# Nanobody Edits at the Helical Face of a Bacterial Tetratricopeptide Repeat Protein

An arginine gives this site its most distinctive feature: a positive charge on the edge of a helical surface that is otherwise largely greasy, with a few acidic and polar side chains set around it. The target was a tetratricopeptide repeat protein from Bacteria, and the binder was a nanobody. All structures and binding outcomes reported here were computed from models, not measured in the laboratory.

Target sequence: MKIWIMIALVFGFSLTSHAYTNTQPVPRDQAMTYIIKYSGSTTNAGKEKVLNQFDTLIRQHPDDIALRQLYSDLLIVDTRYDKAITQLNIINQDTQVPSLKLMECMLTERIKLPHNICYRDVISLFEKNNLKDFNYLLALHLGESPDFELHKKNWLETHTLSDEQKKVIALNPRALVNTYYP

Starting binder sequence: QVQLVESGGGSVQAGGSLRLSCAASGSTSSIWIMGWFRQAPGKEREGVAALFITDGSTYYADSVKGRFTVSLDNAKNTVYLQMNSLKPEDTALYYCAALPRRFVLRSRGRQLAYWGQGTQVTVSA

In silico complex, binder last:
Amino acid sequence: MKIWIMIALVFGFSLTSHAYTNTQPVPRDQAMTYIIKYSGSTTNAGKEKVLNQFDTLIRQHPDDIALRQLYSDLLIVDTRYDKAITQLNIINQDTQVPSLKLMECMLTERIKLPHNICYRDVISLFEKNNLKDFNYLLALHLGESPDFELHKKNWLETHTLSDEQKKVIALNPRALVNTYYP
Amino acid sequence: QVQLVESGGGSVQAGGSLRLSCAASGSTSSIWIMGWFRQAPGKEREGVAALFITDGSTYYADSVKGRFTVSLDNAKNTVYLQMNSLKPEDTALYYCAALPRRFVLRSRGRQLAYWGQGTQVTVSA
């Protein structure tokens, strides 16, 4: 029987054996520990300590993009937007993921840096990838594109907006970033 | 939106076992990590165990390694915490948390995760 049995065999067995022989935590496990410790911490000092430990982990694994994405998320939670932009800029140089570029643009606006070119570029990136999801609609809104109303109409013909999505597209685009990145 | 419903808490004697369940509903395709936290009276909340949904990787706090096991039922969108060899110091309110993949939006007022209501675990000597 079947393709999925062969796929399971290919993916399953050698990596886990290697992991069991190494007593050092893999970088993802360390990052998870820091996310968990940050989430549980109730003091600014405890949160700061965890962020510093995570920064050290990033420096030890500078090419691990997944690790940088985790770090940027935690930096955003802690409202360290300038540091999160640094991580997102590194991530976005080679990954070309439109939603991550849009996040970089929104944070750039949040800290009052020039952002018009960023929104124009991310709209183009969505279009090059033929991605017409809600994040594209959001990019058109934030970039004040003349295409926003048509794309919203087309989106609503095939999708239902959540209550949160309705609030997002109803806000003035210049107020939206401060509402969601306070 | 993700809703988390915890169950399986209760009272047990030291050395006993309990299995906690956390059923996730709503926009669950965005969930990337599910984890368990606990908070005992007078102590800080601490992470207990977590599961990366995409590859099955697990995390355990040192205090529970070898005793607790996290697992996933994909068909039910339910994460379990099997707790064996329970000790009185495991007494706490246990929370399920779901960490979504990064999106350009996140819930206003929410930090990193969606949280369940908590379920009490009491281990008597």
């Amino acid at each position: 029987m079947k393709i999925w049995i062969m796929i399971a065999l290919v993916f399953g067995f050698s990596l886990t054996s290697h992991a069991y022989t190494n007593t050092q935590p893999v970088p993802r496990d360390q990052a998870m520990t820091y996310i968990i410790k940050y989430s549980g911490s109730t003091t600014n000092a405890g949160k700061e300590k965890v962020l510093n430990q995570f920064d050290t982990l990033i420096r030890q694994h500078p090419d691990d993009i997944a690790l940088r994405q985790l770090y940027s998320d935690l930096l955003i939670v802690d409202t360290r937007y300038d540091k999160a932009i640094t991580q997102l800029n590194i991530i976005n140089q080679d990954t070309q993921v439109p939603s991550l570029k849009l996040m970089e643009c929104m944070l750039t606006e949040r800290i009052k840096l020039p952002h018009n070119i960023c929104y124009r570029d991310v709209i183009s990136l969505f279009e090059k990838n033929n991605l017409k999801d809600f994040n594209y609609l959001l990019a058109l809104h934030l970039g004040e594109s003349p295409d926003f109303e048509l794309h919203k109409k087309n989106w609503l013909e095939t999708h239902t907006l959540s209550d949160e999505q309705k609030k997002v597209i109803a806000l003035n685009p210049r107020a939206l970033v401060n509402t969601y990145y306070p | 939106q993700v809703q988390l419903v915890e169950s399986g808490g209760g009272s047990v004697q030291a050395g006993g076992s309990l299995r906690l369940s956390c059923a996730a509903s709503g926009s669950t395709s965005s969930i990337w990590i599910m984890g368990w936290f606990r908070q005992a009276p007078g102590k800080e909340r601490e992470g207990v165990a977590a599961l990366f949904i995409t590859d099955g990787s697990t995390y355990y706090a040192d205090s529970v390694k070898g005793r607790f096991t996290v697992s996933l039922d994909n068909a039910k969108n339910t994460v379990y915490l099997q707790m064996n060899s329970l000790k009185p110091e495991d007494t706490a309110l246990y929370y399920c948390a779901a960490l979504p993949r990064r999106f350009v939006l996140r819930s206003r007022g929410r930090q990193l995760a969606y949280w369940g209501q908590g379920t009490q675990v009491t281990v008597s000597a």

Residues were numbered sequentially along each chain, not by an antibody scheme. The arginine is the target's Arg28. In the starting design, binder Asp55 in CDR2 formed a salt bridge with it, while binder Phe52, Tyr59 and Ala50 packed around target Met32, Thr33 and Ile36. Binder Trp32 in CDR1 lay on target Leu70. The long CDR3 reached towards target Val77 and, further away, target Leu138, Val168 and Tyr180. The starting design served as the first best design so far.

## Leu105Phe

With Leu105Phe in the binder, affinity for the target was predicted to hold steady. Leu105, in CDR3, had packed against target Leu138, Val168 and Tyr180. Phe105 kept only Tyr180, and the modelled pose shifted. The new ring may have offset the lost aliphatic contacts by stacking or packing on the tyrosine. The edit was not carried forward.

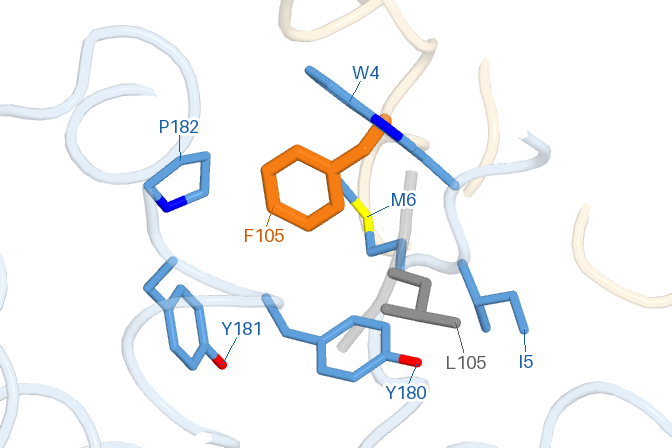
Close-up of Leu105Phe, with the old side chain in gray, the new one in orange and target residues Tyr180, Tyr181 and Pro182 among those in blue; the old binder is laid onto the new pose. Dashes in these pictures mark polar contacts in a single prediction; only those that persist from model to model count as bonds in the text.

## Tyr59Pro

In the Tyr59Pro mutant, predicted target binding diminished. Tyr59, in CDR2, had rested on target Thr33 and Ile36. The model could not place Pro59 reliably, so no replacement contacts can be read. Proline has neither the aromatic ring nor the hydroxyl of tyrosine, and that loss probably contributed. Tyr59 was retained.

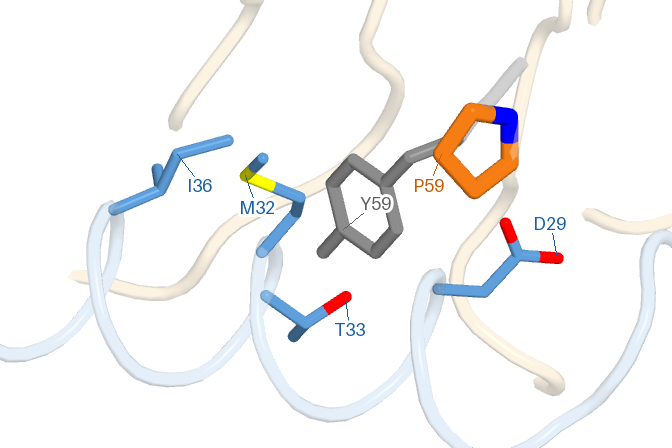
Close-up of Tyr59Pro, with target residues Asp29, Met32, Thr33 and Ile36.

## Leu105Pro

The Leu105Pro variant's affinity was estimated to be higher than that of the best design so far. Pro105 touched only target Tyr180, just as Phe105 had, so the direct contact does not explain the gain. The pose shifted, however, and two contacts appeared elsewhere in CDR3: binder Phe103 packed on target Met103, and binder Arg110 formed a salt bridge with target Asp78. Proline's restricted backbone may have favored this loop arrangement. Pro105 was carried forward.

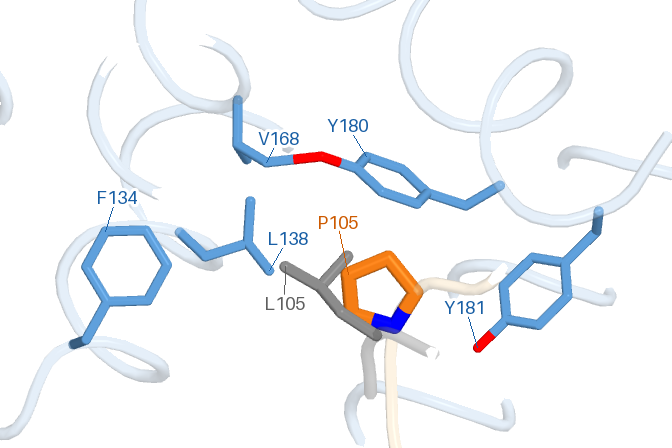
Close-up of Leu105Pro, with target residues Phe134, Leu138, Val168, Tyr180 and Tyr181.

## Phe103Gly

With Phe103Gly in the binder, affinity was predicted to stay about level. Phe103, in CDR3, had packed on target Ser99 and Met103; Gly103, with no side chain, made no lasting contact. The pose shifted, and binder Trp32 and Pro105 lost their packing on target Leu70 and Tyr180. That such losses cost so little suggests these contacts contributed weakly. The best design so far kept Phe103.

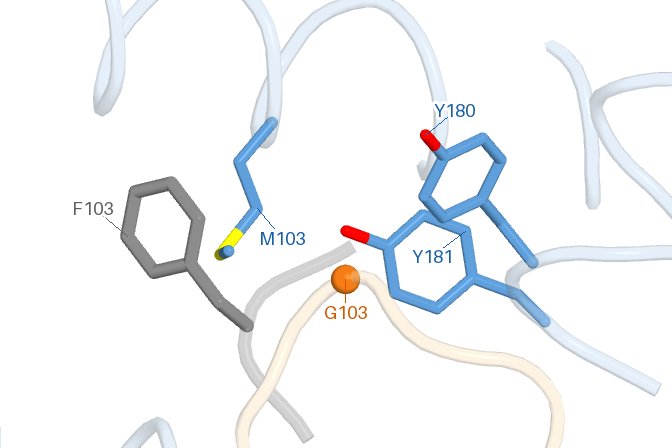
Close-up of Phe103Gly, with target residues Met103, Tyr180 and Tyr181 and the old binder laid onto the new pose.

## Tyr59Lys with Val104Ile

In the double mutant Tyr59Lys and Val104Ile, predicted target binding diminished greatly. Tyr59 had packed on target Thr33 and Ile36, whereas Val104, in CDR3, had no lasting target contact by this stage. Neither new side chain could be placed with confidence. Lysine swaps an aromatic ring for a flexible positive charge, a likely poor match for this greasy patch near target Arg28, but the two edits were not separated here. Neither was kept.

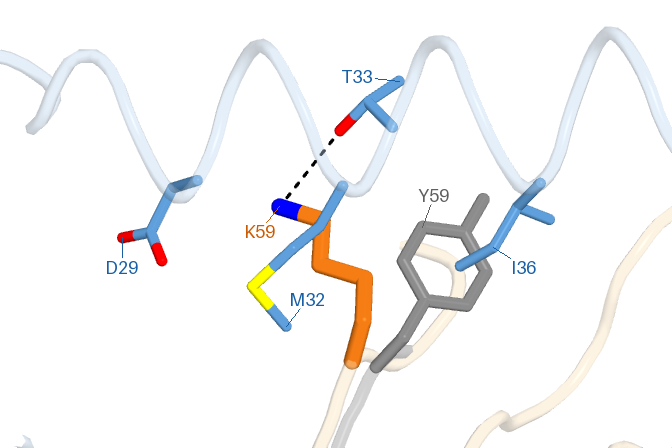
Close-up of Tyr59Lys, with target residues Asp29, Met32, Thr33 and Ile36.

## Ile33Thr

The Ile33Thr variant's affinity was estimated to be lower than that of the best design so far. Ile33, in CDR1, had only grazed target Ile35 and Ile36, and Thr33 lost even that. Threonine is more polar, which probably suits a hydrophobic neighborhood less well. Ile33 stayed in place.

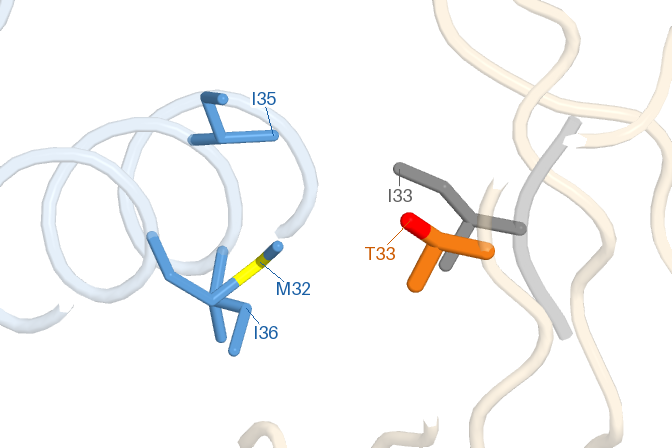
Close-up of Ile33Thr, with target residues Met32, Ile35 and Ile36.

## Gly109Ile

With Gly109Ile in the binder, affinity was predicted to fall. Gly109, in CDR3, had lightly touched target Val77 and Pro182; Ile109 held neither. A backbone hydrogen bond between binder Arg106 and target Thr179 appeared but did not offset the decline. The bulk of isoleucine may have been hard to accommodate where glycine had been. Gly109 was retained.

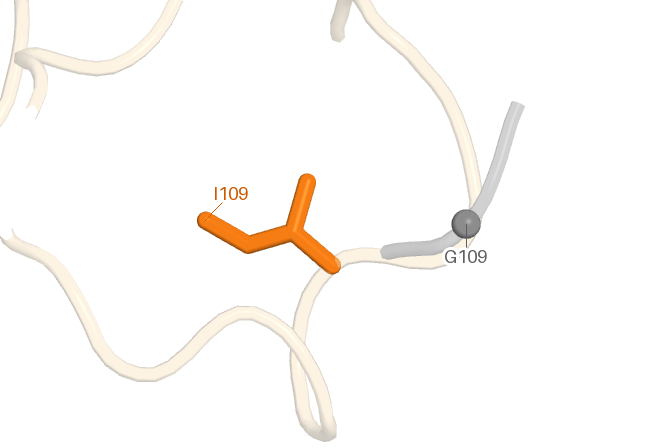
Close-up of Gly109Ile, with the old binder laid onto the new pose and no target residue close enough to be drawn.

## Tyr59Arg

In the Tyr59Arg mutant, predicted target binding diminished greatly. Tyr59's packing on target Thr33 and Ile36 had no dependable replacement, because the model could not settle Arg59. Here the edit stood alone, so the loss belongs to this position. A second positive charge near target Arg28, in place of an aromatic ring, is a plausible cause. Tyr59 remained.

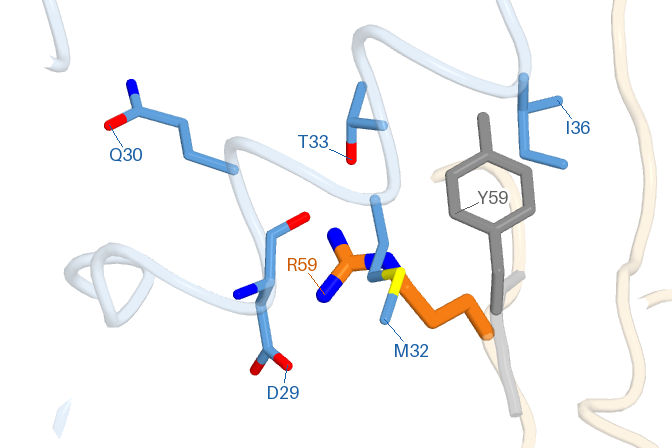
Close-up of Tyr59Arg, with target residues Asp29, Gln30, Met32, Thr33 and Ile36 and the variant laid onto the earlier design's pose.

## Ser107Val

The Ser107Val variant's affinity was estimated to be close to that of the best design so far. Ser107, in CDR3, had made only slight contact with target Pro182, and Val107 made none that lasted. With so little at stake, a neutral result is unsurprising. The edit was not adopted.

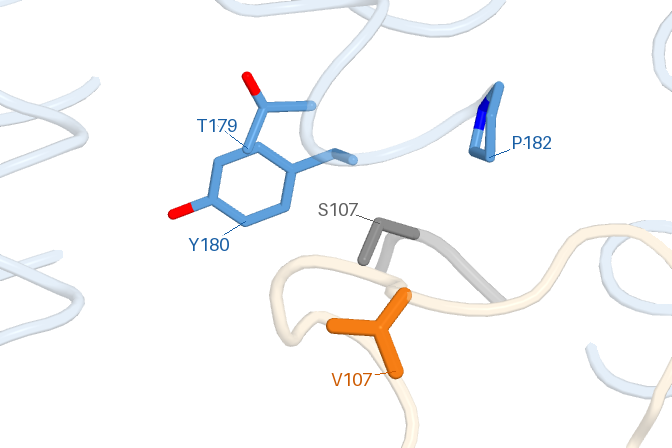
Close-up of Ser107Val, with target residues Thr179, Tyr180 and Pro182.

## Arg102Ser

With Arg102Ser in the binder, affinity was predicted to hold steady. Arg102, in CDR3, had skimmed target Asp73 and Met103, and Ser102 did the same. Arginine's positive charge therefore seemed to earn little here, despite the nearby aspartate. Arg102 stayed for the time being.

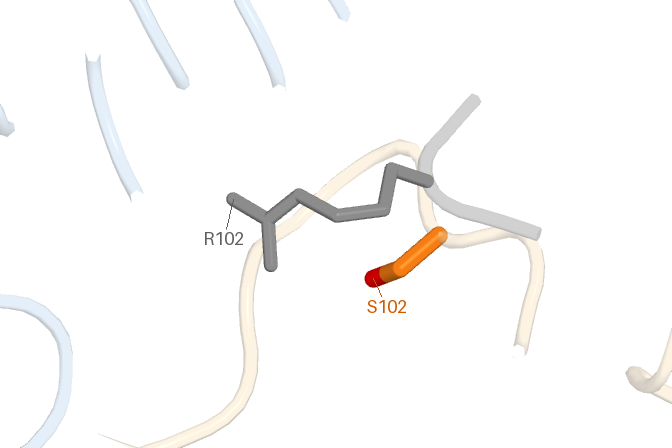
Close-up of Arg102Ser, with the old binder laid onto the new pose and no target residue close enough to be drawn.

## Phe52Val with Arg102Leu

In the double mutant Phe52Val and Arg102Leu, predicted target binding was enhanced. Phe52, in CDR2, had packed on target Met32, and the smaller Val52 only grazed it. Leu102, by contrast, packed on target Ile35, Asp73 and Val77, where Arg102 had made slight contact. The pose shifted: binder Tyr59 gained a hydrogen bond to target Arg28, and binder Ile33 packed on target Met32. Leucine's greasy side chain plausibly suits Ile35 and Val77, but the edits were not tested apart. Both were carried forward.

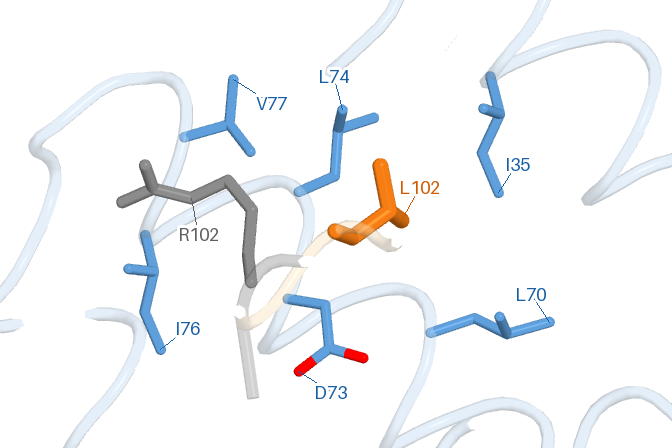
Close-up of Arg102Leu, with target residues Ile35, Leu70, Asp73, Leu74, Ile76 and Val77.

## Gly109Leu with Arg110Tyr

The Gly109Leu and Arg110Tyr variant's affinity was estimated to be lower than that of the best design so far. Arg110, in CDR3, had formed a salt bridge with target Asp78 and a hydrogen bond to target Asn44, and its backbone had bonded to target Lys47. Tyr110 kept no lasting contact, while Leu109 packed on target Glu164. Tyrosine cannot replace arginine's positive charge, which may explain part of the decline, though Gly109Leu may also have contributed. Both original residues were retained.

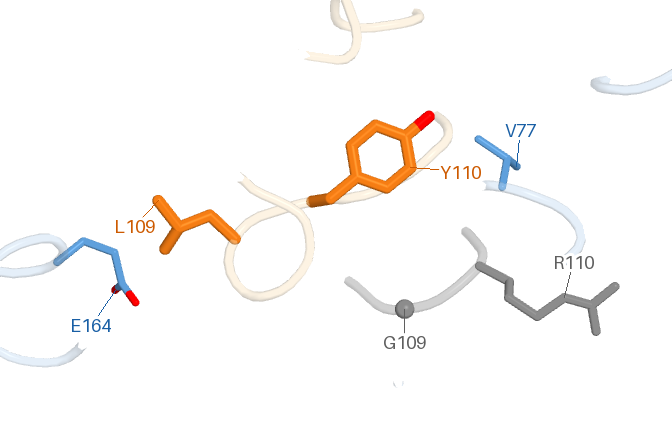
Close-up of Gly109Leu and Arg110Tyr, with target residues Val77 and Glu164 and the old binder laid onto the new pose.

## Arg108Gly

With Arg108Gly in the binder, affinity was predicted to fall. Neither Arg108, in CDR3, nor Gly108 held a lasting target contact, so the direct contacts do not explain the result. The pose did shift, and binder Arg110 lost its salt bridge with target Asp78 while binder Leu102 left target Ile35. The effect may therefore have been indirect. Arg108 stayed.

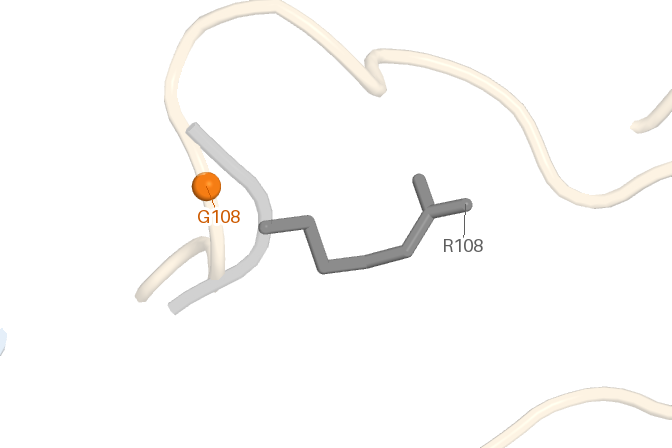
Close-up of Arg108Gly, with the old binder laid onto the new pose and no target residue close enough to be drawn.

## Leu99Trp

In the Leu99Trp mutant, predicted target binding diminished. Leu99, in CDR3, had packed on target Ser39. Trp99 did so too and added a hydrogen bond to it. Elsewhere, binder Trp32 and Leu102 both lost target Ile35, and binder Tyr59 lost its hydrogen bond to target Arg28. Tryptophan's larger size may have displaced these neighbors. Leu99 was retained.

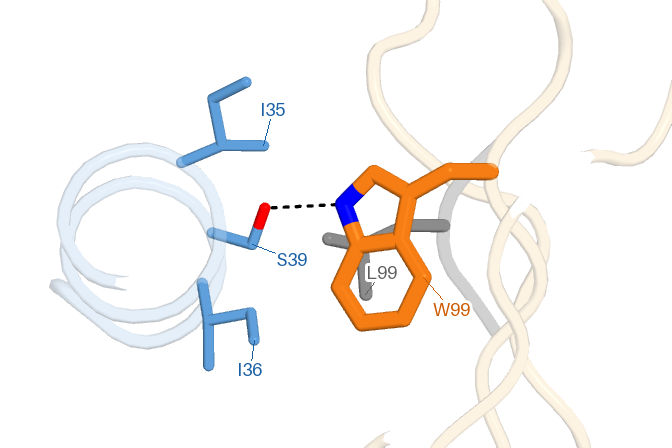
Close-up of Leu99Trp, with target residues Ile35, Ile36 and Ser39.

## Tyr59Glu

The Tyr59Glu variant's affinity was estimated to be far lower than that of the best design so far. Tyr59 by now hydrogen-bonded to target Arg28 and packed on target Asp29, Met32 and Ile36. Glu59 could not be placed with confidence. Its negative charge might have seemed suited to Arg28, but it lacks the ring that covered the greasy residues, and Asp29 is also negative. Tyr59 remained.

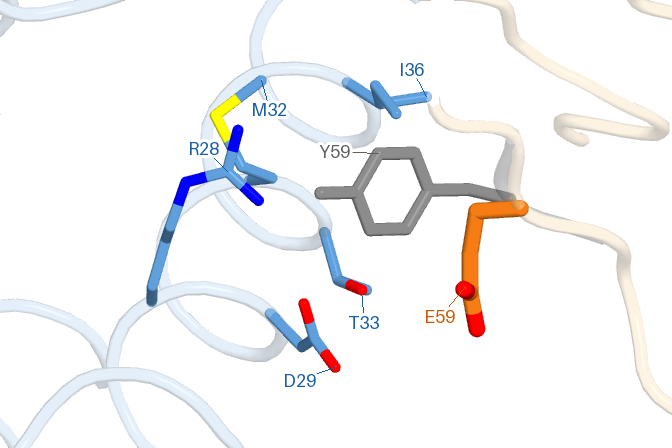
Close-up of Tyr59Glu, with target residues Arg28, Asp29, Met32, Thr33 and Ile36 and the variant laid onto the earlier design's pose.

## Phe103Ser

With Phe103Ser in the binder, affinity was predicted to rise. Phe103 had packed on target Asp73; after a pose shift, Ser103 only skimmed target Ala8, Phe11 and Gly12. These weak contacts do not account for the gain. One possibility is that a large greasy ring was poorly matched to the charged aspartate. Ser103 was carried forward.

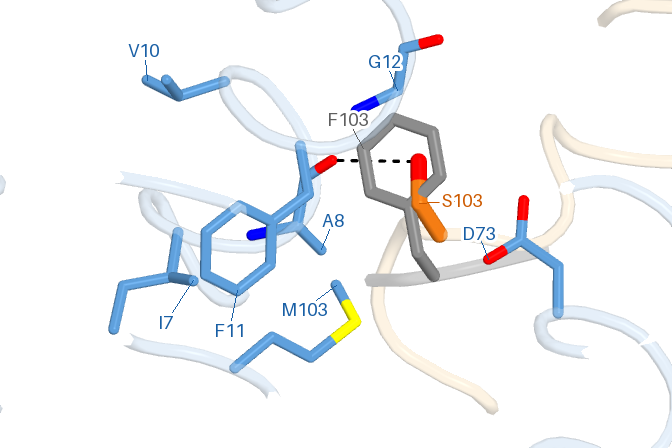
Close-up of Phe103Ser, with target residues Ile7, Ala8, Val10, Phe11, Gly12, Asp73 and Met103.

## Leu99Ile

In the Leu99Ile mutant, predicted target binding was enhanced. Leu99 had packed on target Ser39; Ile99 kept that contact and added target Ile36. Binder Leu112 lost its own packing on Ser39. Isoleucine is as greasy as leucine but differently shaped, and the added hydrophobic contact probably helped. Ile99 was carried forward.

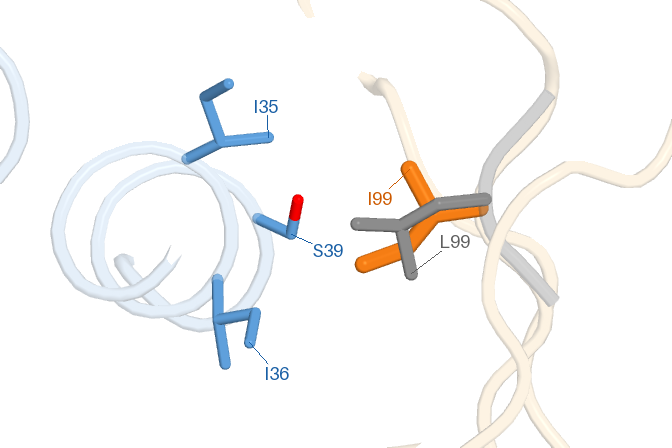
Close-up of Leu99Ile, with target residues Ile35, Ile36 and Ser39.

## Arg106Leu

The Arg106Leu variant's affinity was estimated to be lower than that of the best design so far. Arg106, in CDR3, had packed on target Val77. Leu106 instead packed on target Leu138, Val168 and Tyr180, a greasy cluster that would seem to suit it. But the pose shifted, and binder Ile99, Leu102 and Arg110 lost contacts with target Ile36, Ile35 and Asn44 respectively. Those losses may have outweighed the new packing. Arg106 was retained.

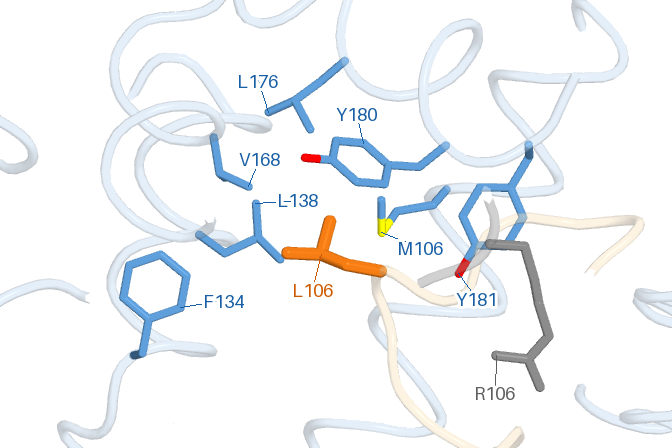
Close-up of Arg106Leu, with target residues Met106, Phe134, Leu138, Val168, Leu176, Tyr180 and Tyr181 and the old binder laid onto the new pose.

## The Final Design

The overall best design carried Phe52Val, Leu99Ile, Arg102Leu, Phe103Ser and Leu105Pro. Its predicted affinity was far higher than that of the starting design, and its interface was modelled with confidence.

Final binder sequence: QVQLVESGGGSVQAGGSLRLSCAASGSTSSIWIMGWFRQAPGKEREGVAALVITDGSTYYADSVKGRFTVSLDNAKNTVYLQMNSLKPEDTALYYCAAIPRLSVPRSRGRQLAYWGQGTQVTVSA

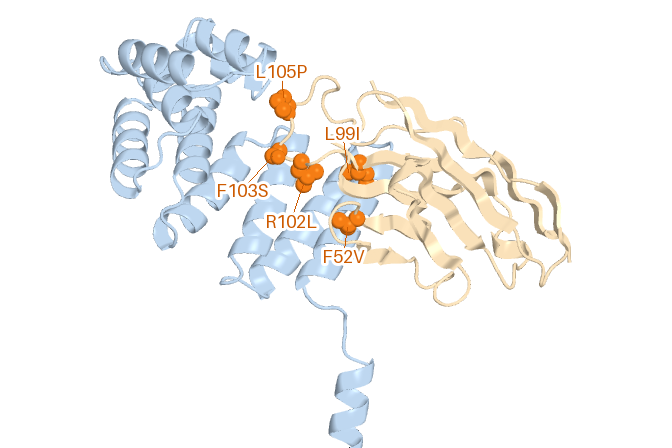
The whole final complex, with the target in pale blue, the binder in pale orange and the side chains that differ from the start as orange spheres.

## What This Target Wants from a Binder

The predictions favor a greasy core framed by well-placed polar contacts. Binder Tyr59 was the clearest requirement: proline, arginine and glutamate each lowered predicted affinity, as did lysine alongside a second edit. An aromatic side chain that can also hydrogen-bond near target Arg28 and Asp29 appears to suit this position, and a charged one should be avoided. Binder Asp55 paired with Arg28 throughout, though it was never varied.

Around target Met32, Ile35, Ile36 and Val77, the predictions favor hydrophobic side chains of moderate size: isoleucine at 33 and 99, and probably leucine at 102, which was tested only with Phe52Val. Threonine at 33 and tryptophan at 99 were unfavorable.

On the polar side, arginine at 110 appears valuable for meeting target Asp78 and Asn44, although its replacement was tested only with Gly109Leu. Arginine is also favored at 106 and 108, the latter without a clear contact to explain it. Glycine is the safer choice at 109, where isoleucine alone was unfavorable.

Proline was favored at 105, perhaps through loop shape, while phenylalanine there was neutral. Position 103 did not need its large ring: glycine was neutral in one background and serine favorable in a later one. New greasy contacts near target Leu138 and Tyr180 are best avoided if they pull CDR3 away from the central helices.